The starting design was a 124-residue nanobody set against a NIPSNAP family protein from an Oscillospiraceae bacterium, its CDR3 reaching between the target's strands and helices. All structures and outcomes described here were computed, and none was measured in a laboratory.

Target sequence: MMYEVRIYRAKEGKFDKICNRFSDGTLRIFEKLNIEVTDFWIDKNKGVLVYVCKFDDIADQAKKWGLFSGDPEWKDLKMKSEENGPLLESIESFNMERAPFFNSK

Starting nanobody: QVQLVESGGGLVQAGGSLRLSCAASGRTSDIAYMGWFRQAPGKEREFVAAISWESGKTYYADSVKGRFTISRDNAKNTVYLQMNSLKPEDTAVYYCAAYGGYVYSSGNDNLMYWGQGTQVTVSS

In silico complex, binder last:
Amino acid sequence: MMYEVRIYRAKEGKFDKICNRFSDGTLRIFEKLNIEVTDFWIDKNKGVLVYVCKFDDIADQAKKWGLFSGDPEWKDLKMKSEENGPLLESIESFNMERAPFFNSK
Amino acid sequence: QVQLVESGGGLVQAGGSLRLSCAASGRTSDIAYMGWFRQAPGKEREFVAAISWESGKTYYADSVKGRFTISRDNAKNTVYLQMNSLKPEDTAVYYCAAYGGYVYSSGNDNLMYWGQGTQVTVSS
């Protein structure tokens, strides 16, 4: 069992667009591909969103991101959402495990 | 960016062997794992094997366990796929893949990098 934390930093003026891209399509595509998102947070003032994906292991992660990368619905969504320029300044990703000193539900 | 170049594909008879190579270049310090996917005509791209860059731990699809071996040469930033006991159903374009680690500052939203693919054809 493994988790991946993703931290997105939006370009100036693009935060609402990246949030809309998630709500209008990306989360549905994640559901279609069985990419489980366990948590999702935003900081509207700093233009940051953070979400956590759950995977069985590295092979599951590789398979699912590989499928996502090639998904025609995602390619179309990304192209349309970025017709006026890229939305993101950066993405950070960390592979993680549950901390043994903390029990979460 | 990371660039991936595959080699070693070809035509082989059933029961035979091939060894694929994938060399990574560019910003390779952020790679978390490398691996192989394949895509047969009319099918979805499927996972074959992966190796963790840091630990060297290997992962395999059930359909290739015991027949394929993934390995790495960190000095050359290269991964290998040794394919033994090949079957006609192994016929596909094999793609090298790399997952770009934990820092990213370009437009690659899924952090996956792909090679252009190499054809493997297994004749019966």
């Amino acid at each position: 069992m493994m988790y991946e934390v993703r931290i997105y930093r939006a370009k100036e003026g693009k935060f609402d667009k990246i949030c809309n891209r998630f709500s209008d399509g990306t989360l549905r595509i994640f559901e279609k591909l069985n990419i489980e998102v366990t948590d999702f947070w935003i900081d509207k003032n700093k233009g940051v969103l953070v979400y956590v994906c759950k995977f069985d292991d590295i092979a599951d992660q590789a398979k699912k991101w590989g499928l996502f990368s090639g998904d025609p619905e995602w390619k179309d969504l990304k192209m349309k959402s970025e017709e006026n320029g890229p939305l993101l300044e950066s993405i950070e990703s960390f592979n993680m495990e549950r901390a043994p000193f903390f029990n979460s539900k | 960016q990371v660039q991936l170049v595959e080699s070693g594909g070809g035509l082989v008879q059933a029961g035979g062997s091939l060894r694929l190579s994938c060399a990574a270049s560019g910003r390779t310090s952020d790679i978390a794992y490398m691996g192989w996917f394949r895509q047969a005509p009319g099918k979805e791209r499927e996972f074959v094997a992966a190796i963790s860059w840091e630990s060297g731990k290997t992962y395999y699809a059930d359909s290739v366990k015991g027949r394929f071996t993934i390995s790495r040469d960190n000095a050359k930033n290269t991964v290998y796929l040794q394919m033994n006991s090949l079957k006609p159903e192994d016929t596909a374009v094999y793609y090298c893949a790399a997952y770009g680690g934990y820092v990213y500052s370009s437009g690659n939203d899924n952090l996956m990098y792909w090679g252009q693919g190499t054809q493997v054809t297994v004749s019966s």

Residues are numbered sequentially along each chain, without an antibody numbering scheme. The binder's Tyr33 (CDR1), Tyr59 (CDR2) and framework residues Phe37 and Phe47 covered the target helix around Ile58 to Lys63, and framework Trp114 met target Gly66 and Ser69. In CDR3, Tyr99 hydrogen-bonded to target Glu4, Arg6 and Ser93 and lay against Trp65, while Asp109 formed salt bridges with target Arg21 and Lys78. Each variant was made from, and compared with, the best design up to that point, called the parent sequence.

Binding after Tyr59Val was predicted to be about the same. Valine kept the tyrosine's contact with target Ile58 and Ala59 but no longer reached Asp57, suggesting that a small nonpolar side chain sufficed on this patch. The swap was not retained.

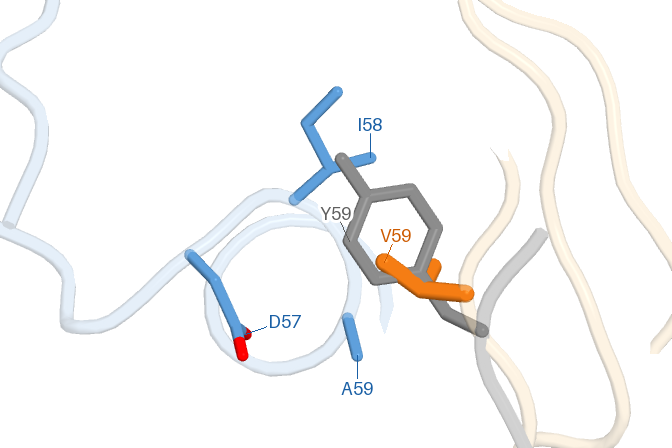
Tyr59Val beside target Asp57, Ile58 and Ala59, with the old side chain in gray, the new one in orange and target residues in blue. Dashes in these pictures mark polar contacts in a single prediction; the description keeps to bonds found in a majority of the models.

The Tyr104Leu variant was scored as inconsequential for predicted binding. This CDR3 tyrosine had only grazed target Ser90 and Ile91, and leucine similarly grazed Glu89 and Ser90, so there was probably little to lose.

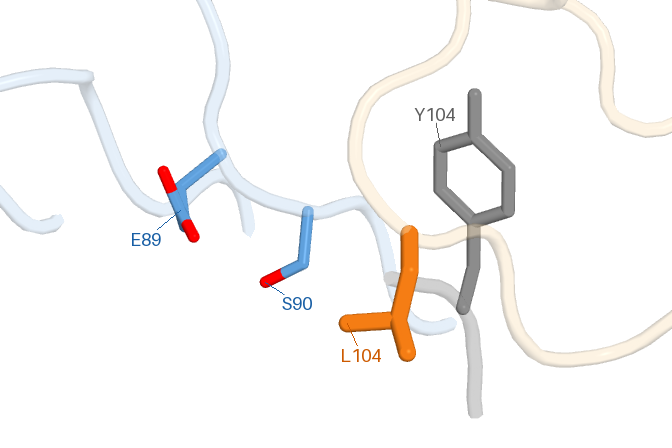
Tyr104Leu near target Glu89 and Ser90, with the old binder laid onto the new pose.

In this binder, Tyr59Trp + Tyr99Asp + Gly107Tyr + Asn110Gln greatly reduced predicted binding. No reliable pose emerged, so the new contacts were unknown. Aspartate at 99 may have been repelled by target Glu4, and a ring may have crowded position 107, where the glycine backbone had bonded to target Lys78.

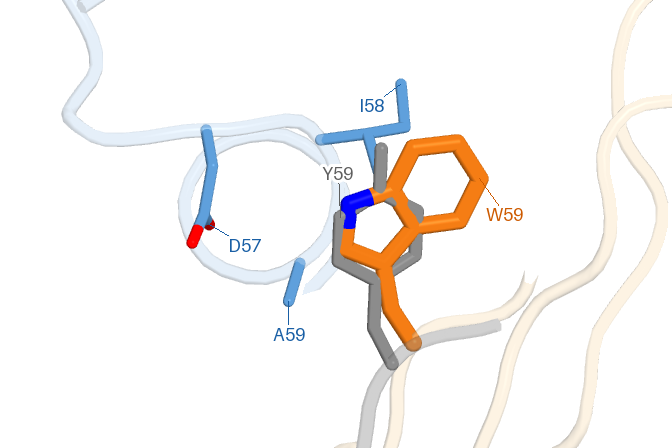
Tyr59Trp with target Asp57, Ile58 and Ala59.

Modelled binding after Tyr33His + Tyr99Val + Tyr102His + Asn108Val was far weaker, and the complex could not be placed with confidence. Tyr102 and Asn108 had been marginal contacts, whereas Tyr33 had rested on target Ile58 and Ala62 and bonded to the latter's backbone. Changing it together with Tyr99 may have disturbed too much at once.

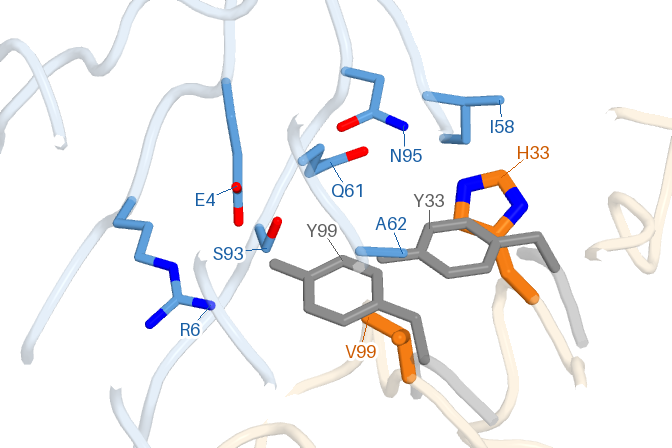
Tyr33His and Tyr99Val among target Glu4, Arg6, Ile58, Gln61, Ala62, Ser93 and Asn95.

For Tyr99Pro + Asp109Gly + Asn110Ala, the computed verdict was neutral. Pro99 and Ala110 made no lasting contact, and Gly109 merely brushed target Lys78, so the salt bridges and hydrogen bonds of these positions were gone. Binder Leu111 gained contact with target Trp65 and Phe68, which may have compensated. The original polar network was apparently dispensable in this combination.

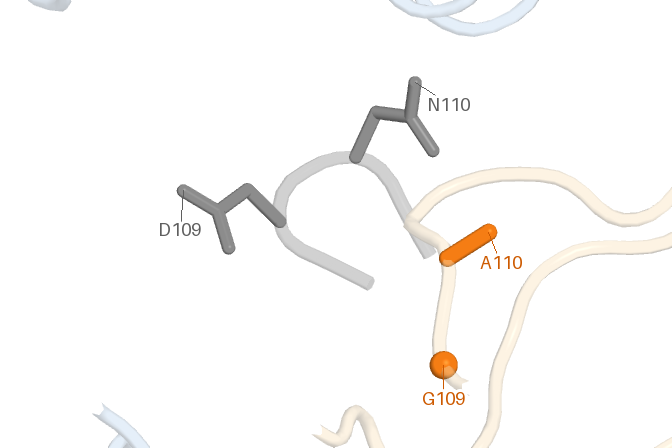
Asp109Gly and Asn110Ala, with the old binder laid onto the new pose and no target residue near enough to draw.

Tyr33Val + Tyr104Leu + Asp109Asn + Asn110Lys did not appreciably alter predicted binding. The pose shifted, however. Val33 lay against target Ile58, Ala59 and Ala62 without the tyrosine's hydrogen bond, and Leu104 stayed peripheral. Asn109 lost the salt bridges and skimmed target Leu88 to Ile91, while Lys110 found no stable partner. The rearrangement may have absorbed these losses.

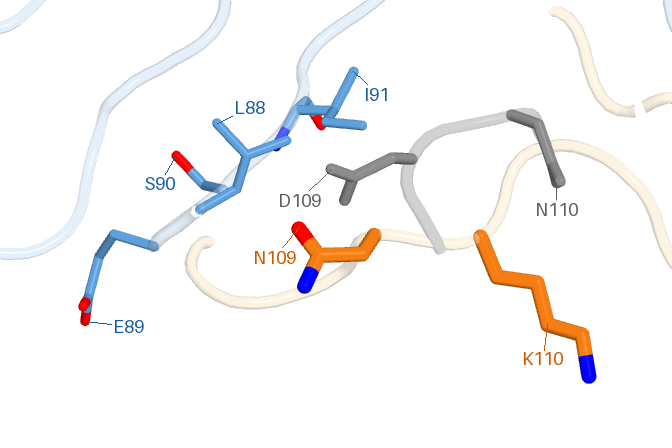
Asp109Asn and Asn110Lys by target Leu88 to Ile91, with the old binder laid onto the new pose.

Binding after Tyr59Lys + Tyr102Arg + Asn108Met + Asp109Trp was predicted to be weaker, with no dependable pose. Since glycine and asparagine had been tolerated at 109, lost charge alone was an unlikely cause. Tryptophan's bulk there, or lysine on the nonpolar patch beneath position 59, could have contributed.

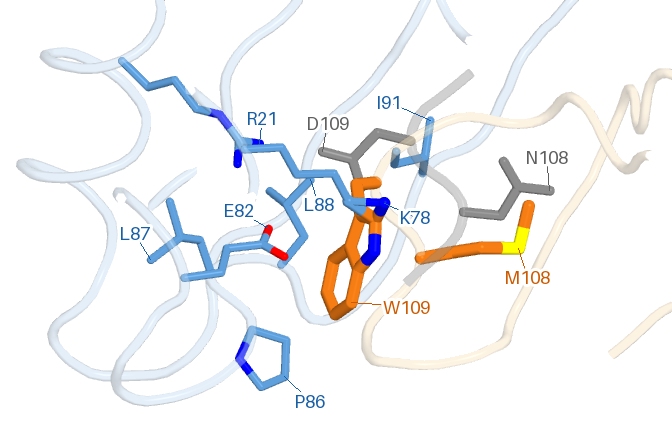
Asp109Trp and Asn108Met near target Arg21, Lys78, Glu82, Pro86, Leu87, Leu88 and Ile91.

The Tyr59Arg + Gly101Leu + Leu111Thr variant was scored as detrimental to predicted binding, and its position on the target was uncertain. Gly101 had scarcely met target Ser93, but Leu111 had rested against target Arg6, Ile91 and Ser93. The shorter, more polar threonine may have covered these poorly, although none of the swaps was tested alone.

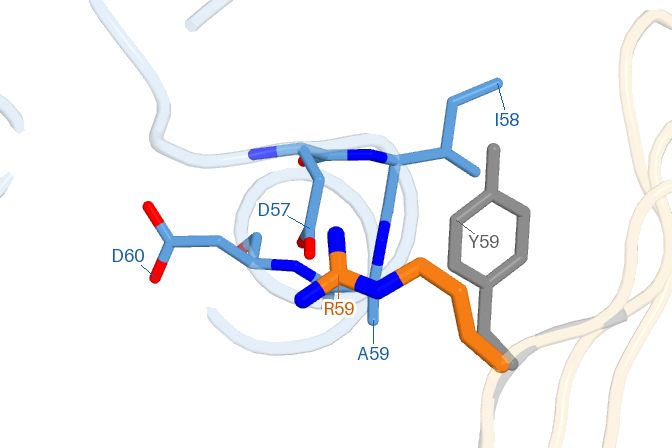
Tyr59Arg by target Asp57 to Asp60, with the variant laid onto the earlier design's pose.

In this binder, Tyr102Met left modelled binding essentially unchanged. Methionine settled against target Glu92, which the tyrosine had only brushed, while binder Asp109 lost its backbone hydrogen bond to target Arg6. The starting design remained the parent sequence.

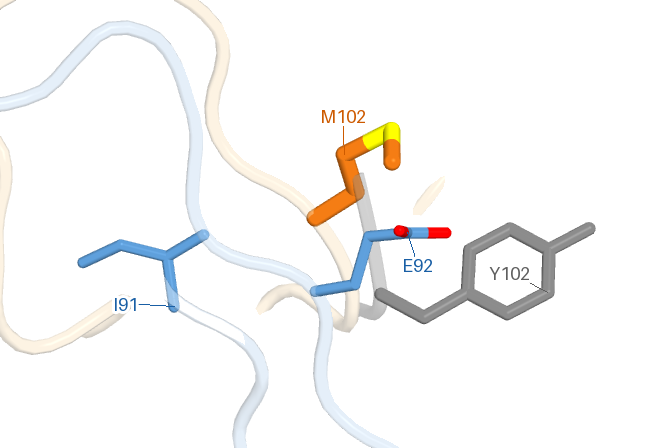
Tyr102Met beside target Ile91 and Glu92.

Predicted binding after Asn108Leu was stronger, and this variant became the parent sequence. Leucine, like asparagine, made only glancing contact with target Ile91. Binder Tyr99 exchanged its hydrogen bond to target Ser93 for one to Trp65, Asp109 left target Ile91, and Asn110 lost its backbone bond to target Arg6. These changes did not explain the gain.

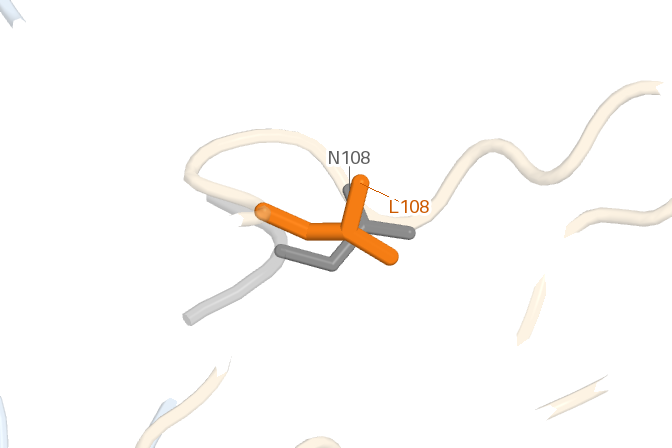
Asn108Leu, with no target residue near enough to draw.

For Tyr33Met + Tyr59Arg + Tyr99Glu + Tyr102Ser, the computed verdict was strongly detrimental, and no trustworthy pose was found. The swaps removed rings that had covered the target helix, Glu4 and Trp65, and the strand at Ser90 and Glu92. They also put an acid at 99 again, plausibly too close to target Glu4.

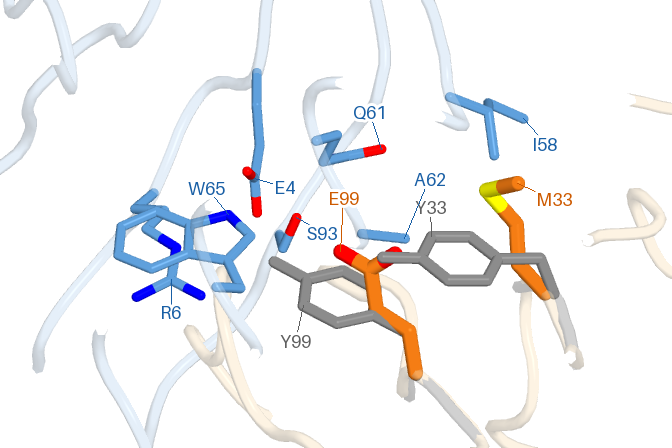
Tyr99Glu and Tyr33Met near target Glu4, Arg6, Ile58, Gln61, Ala62, Trp65 and Ser93, with the variant laid onto the earlier design's pose.

Ser105Asp did not noticeably alter predicted binding. Aspartate preserved the serine's backbone hydrogen bond with target Glu89 and added a salt bridge to target Lys11. Ion pairs at a surface often yield little because water competes for both charges, which may have applied here.

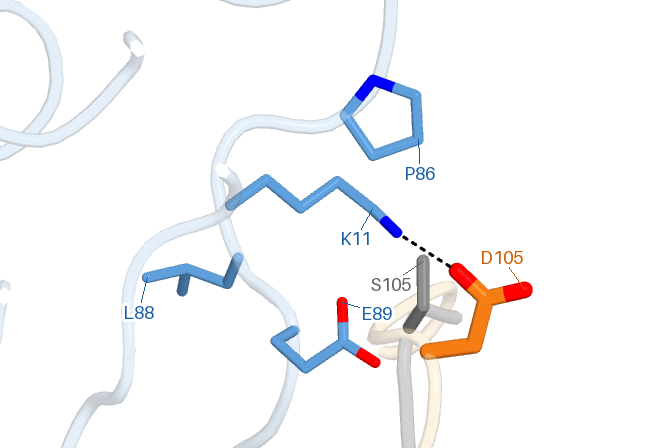
Ser105Asp with target Lys11, Pro86, Leu88 and Glu89.

Binding after Gly101Val + Tyr104Arg + Ser105Asp was expected to be about the same. Val101 kept the glycine's backbone bond with target Ser93, and binder Val103 gained packing on target Ile91. Arg104 turned a faint contact with target Glu89 into a salt bridge, and Asp105 paired with target Lys11. Against this, Asp105 lay near the like charge of Glu89, and binder Tyr99 lost its bond to target Trp65. The parent sequence was kept.

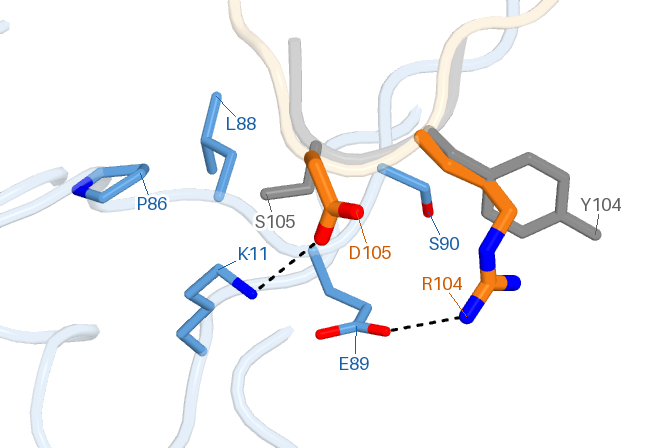
Ser105Asp and Tyr104Arg with target Lys11, Pro86, Leu88, Glu89 and Ser90.

The Tyr33Ile + Tyr102Lys + Val103Leu + Leu111Tyr variant was scored as highly detrimental to predicted binding and had no reliable pose. In the parent sequence, Val103 bonded backbone to backbone with target Ile91, and Leu111 rested on the same residue. Enlarging both may have crowded this strand pairing, though the other swaps could also have been responsible.

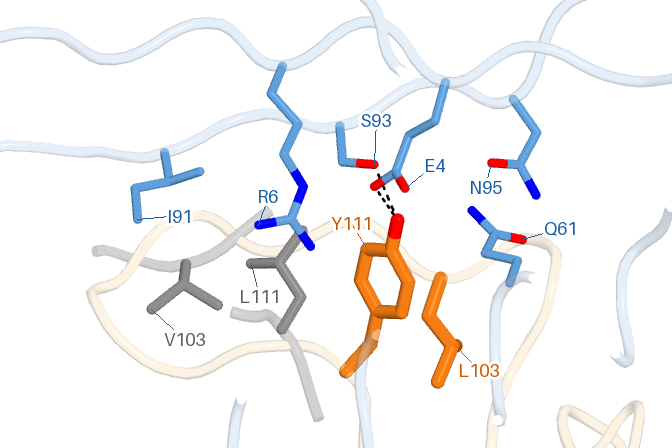
Leu111Tyr and Val103Leu among target Glu4, Arg6, Gln61, Ile91, Ser93 and Asn95.

In this binder, Tyr99Met + Gly101Val + Ser105Asp + Asn110Asp greatly boosted predicted binding, and all were carried forward. Met99 gave up the tyrosine's hydrogen bonds but stayed against target Trp65. Asp110 lay on target Phe68 and Ser69, as asparagine had, and added hydrogen bonds to Ser69 and Trp74, whose hydroxyl and indole NH suit a carboxylate. Val101 and Asp105 kept their backbone bonds, with Asp105 again reaching target Lys11. Because those two had already appeared without benefit, the gain plausibly involved Met99, Asp110 or the combination.

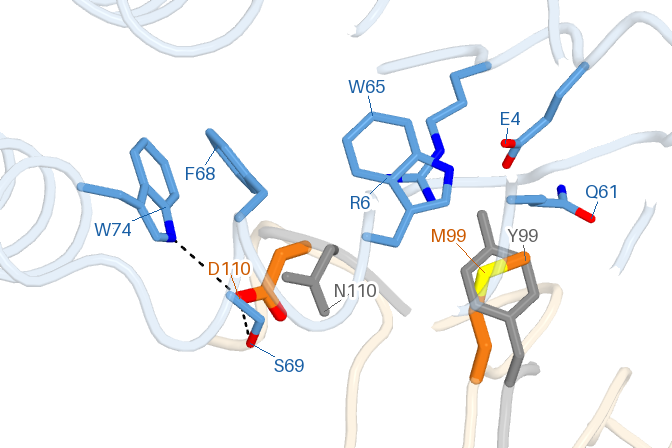
Tyr99Met and Asn110Asp with target Glu4, Arg6, Gln61, Trp65, Phe68, Ser69 and Trp74.

Modelled binding after Ala32Leu + Tyr104Arg + Leu108Asn was stronger, giving a new parent sequence. Leu32 in CDR1 lightly touched target Gln61 and Asn95, where alanine had made no steady contact. Arg104 replaced packing on target Glu89 with a salt bridge, and binder Asp110 gained a backbone bond to target Arg6, although Asp105 now sat close to Glu89. The restored Asn108 still only grazed target Ile91. No single swap could be credited, but the earlier leucine at 108 was evidently not required in this setting.

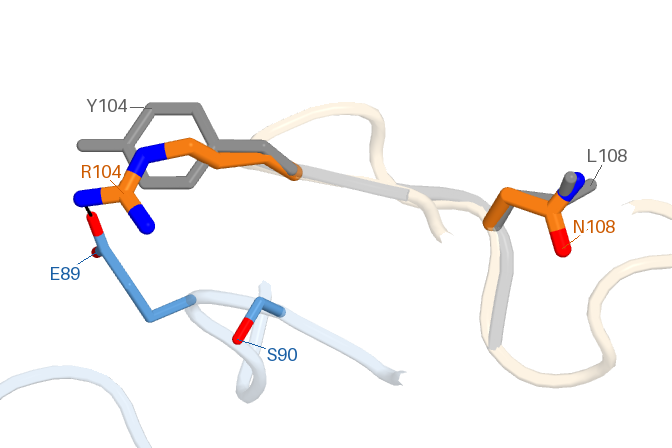
Tyr104Arg and Leu108Asn with target Glu89 and Ser90.

For Gly107Phe + Asp109Asn + Asp110Gln + Leu111Lys, the computed verdict was severely detrimental, with no credible pose. The swaps added bulk at 107, removed the charges that had engaged target Arg21, Ser69 and Trp74, and put lysine where leucine had covered target Ile91. Asn109 had been tolerated before, so the other swaps or their sum seemed likelier causes.

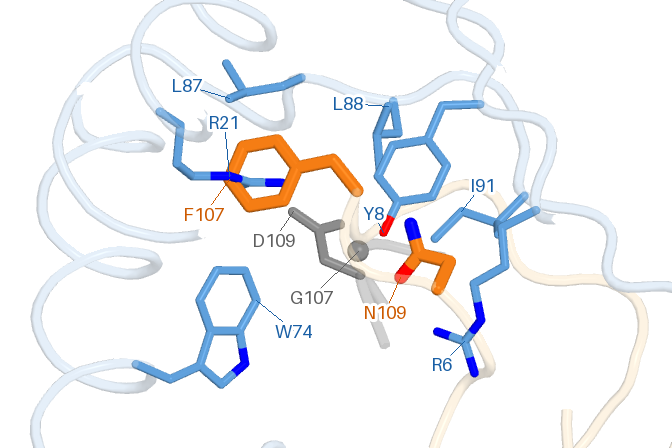
Asp109Asn and Gly107Phe near target Arg6, Tyr8, Arg21, Trp74, Leu87, Leu88 and Ile91, with the variant laid onto the earlier design's pose.

The best design overall therefore carried Ala32Leu + Tyr99Met + Gly101Val + Tyr104Arg + Ser105Asp + Asn110Asp relative to the start. It was predicted to bind far better than the starting nanobody, with a confidently modelled interface.

Final nanobody: QVQLVESGGGLVQAGGSLRLSCAASGRTSDILYMGWFRQAPGKEREFVAAISWESGKTYYADSVKGRFTISRDNAKNTVYLQMNSLKPEDTAVYYCAAMGVYVRDSGNDDLMYWGQGTQVTVSS

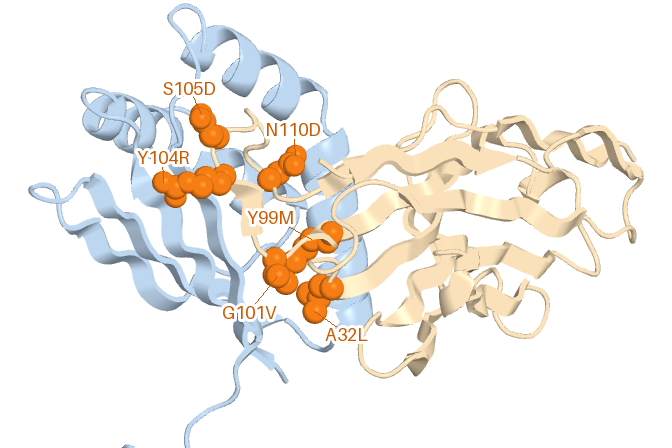
The final complex, with the target in pale blue, the binder in pale orange and side chains that differ from the start as orange spheres.

Against this target, the predictions favored a CDR3 that paired like a strand, through the backbones of binder residues 101, 103 and 105, with target Ser93, Ile91 and Glu89. They favored nonpolar side chains over target Trp65 (Met99 and Met112) and Ile91 (Val103 and Leu111), with binder Tyr33, Phe37, Phe47, Tyr59 and Trp114 covering the helix from Ile58 to Ser69. The best design also offered target Ser69 and Trp74 a short hydrogen-bond acceptor, Asp110, and matched target Glu89, Lys11 and Arg21 with Arg104, Asp105 and Asp109, although added salt bridges alone brought no clear predicted gain. The predictions disfavored variants with an acid at binder position 99, an aromatic ring at 107, a basic residue or tryptophan at 59, glutamine at 110, or a replacement for Leu111. Those swaps always came with others, so each remained a caution and not an isolated effect.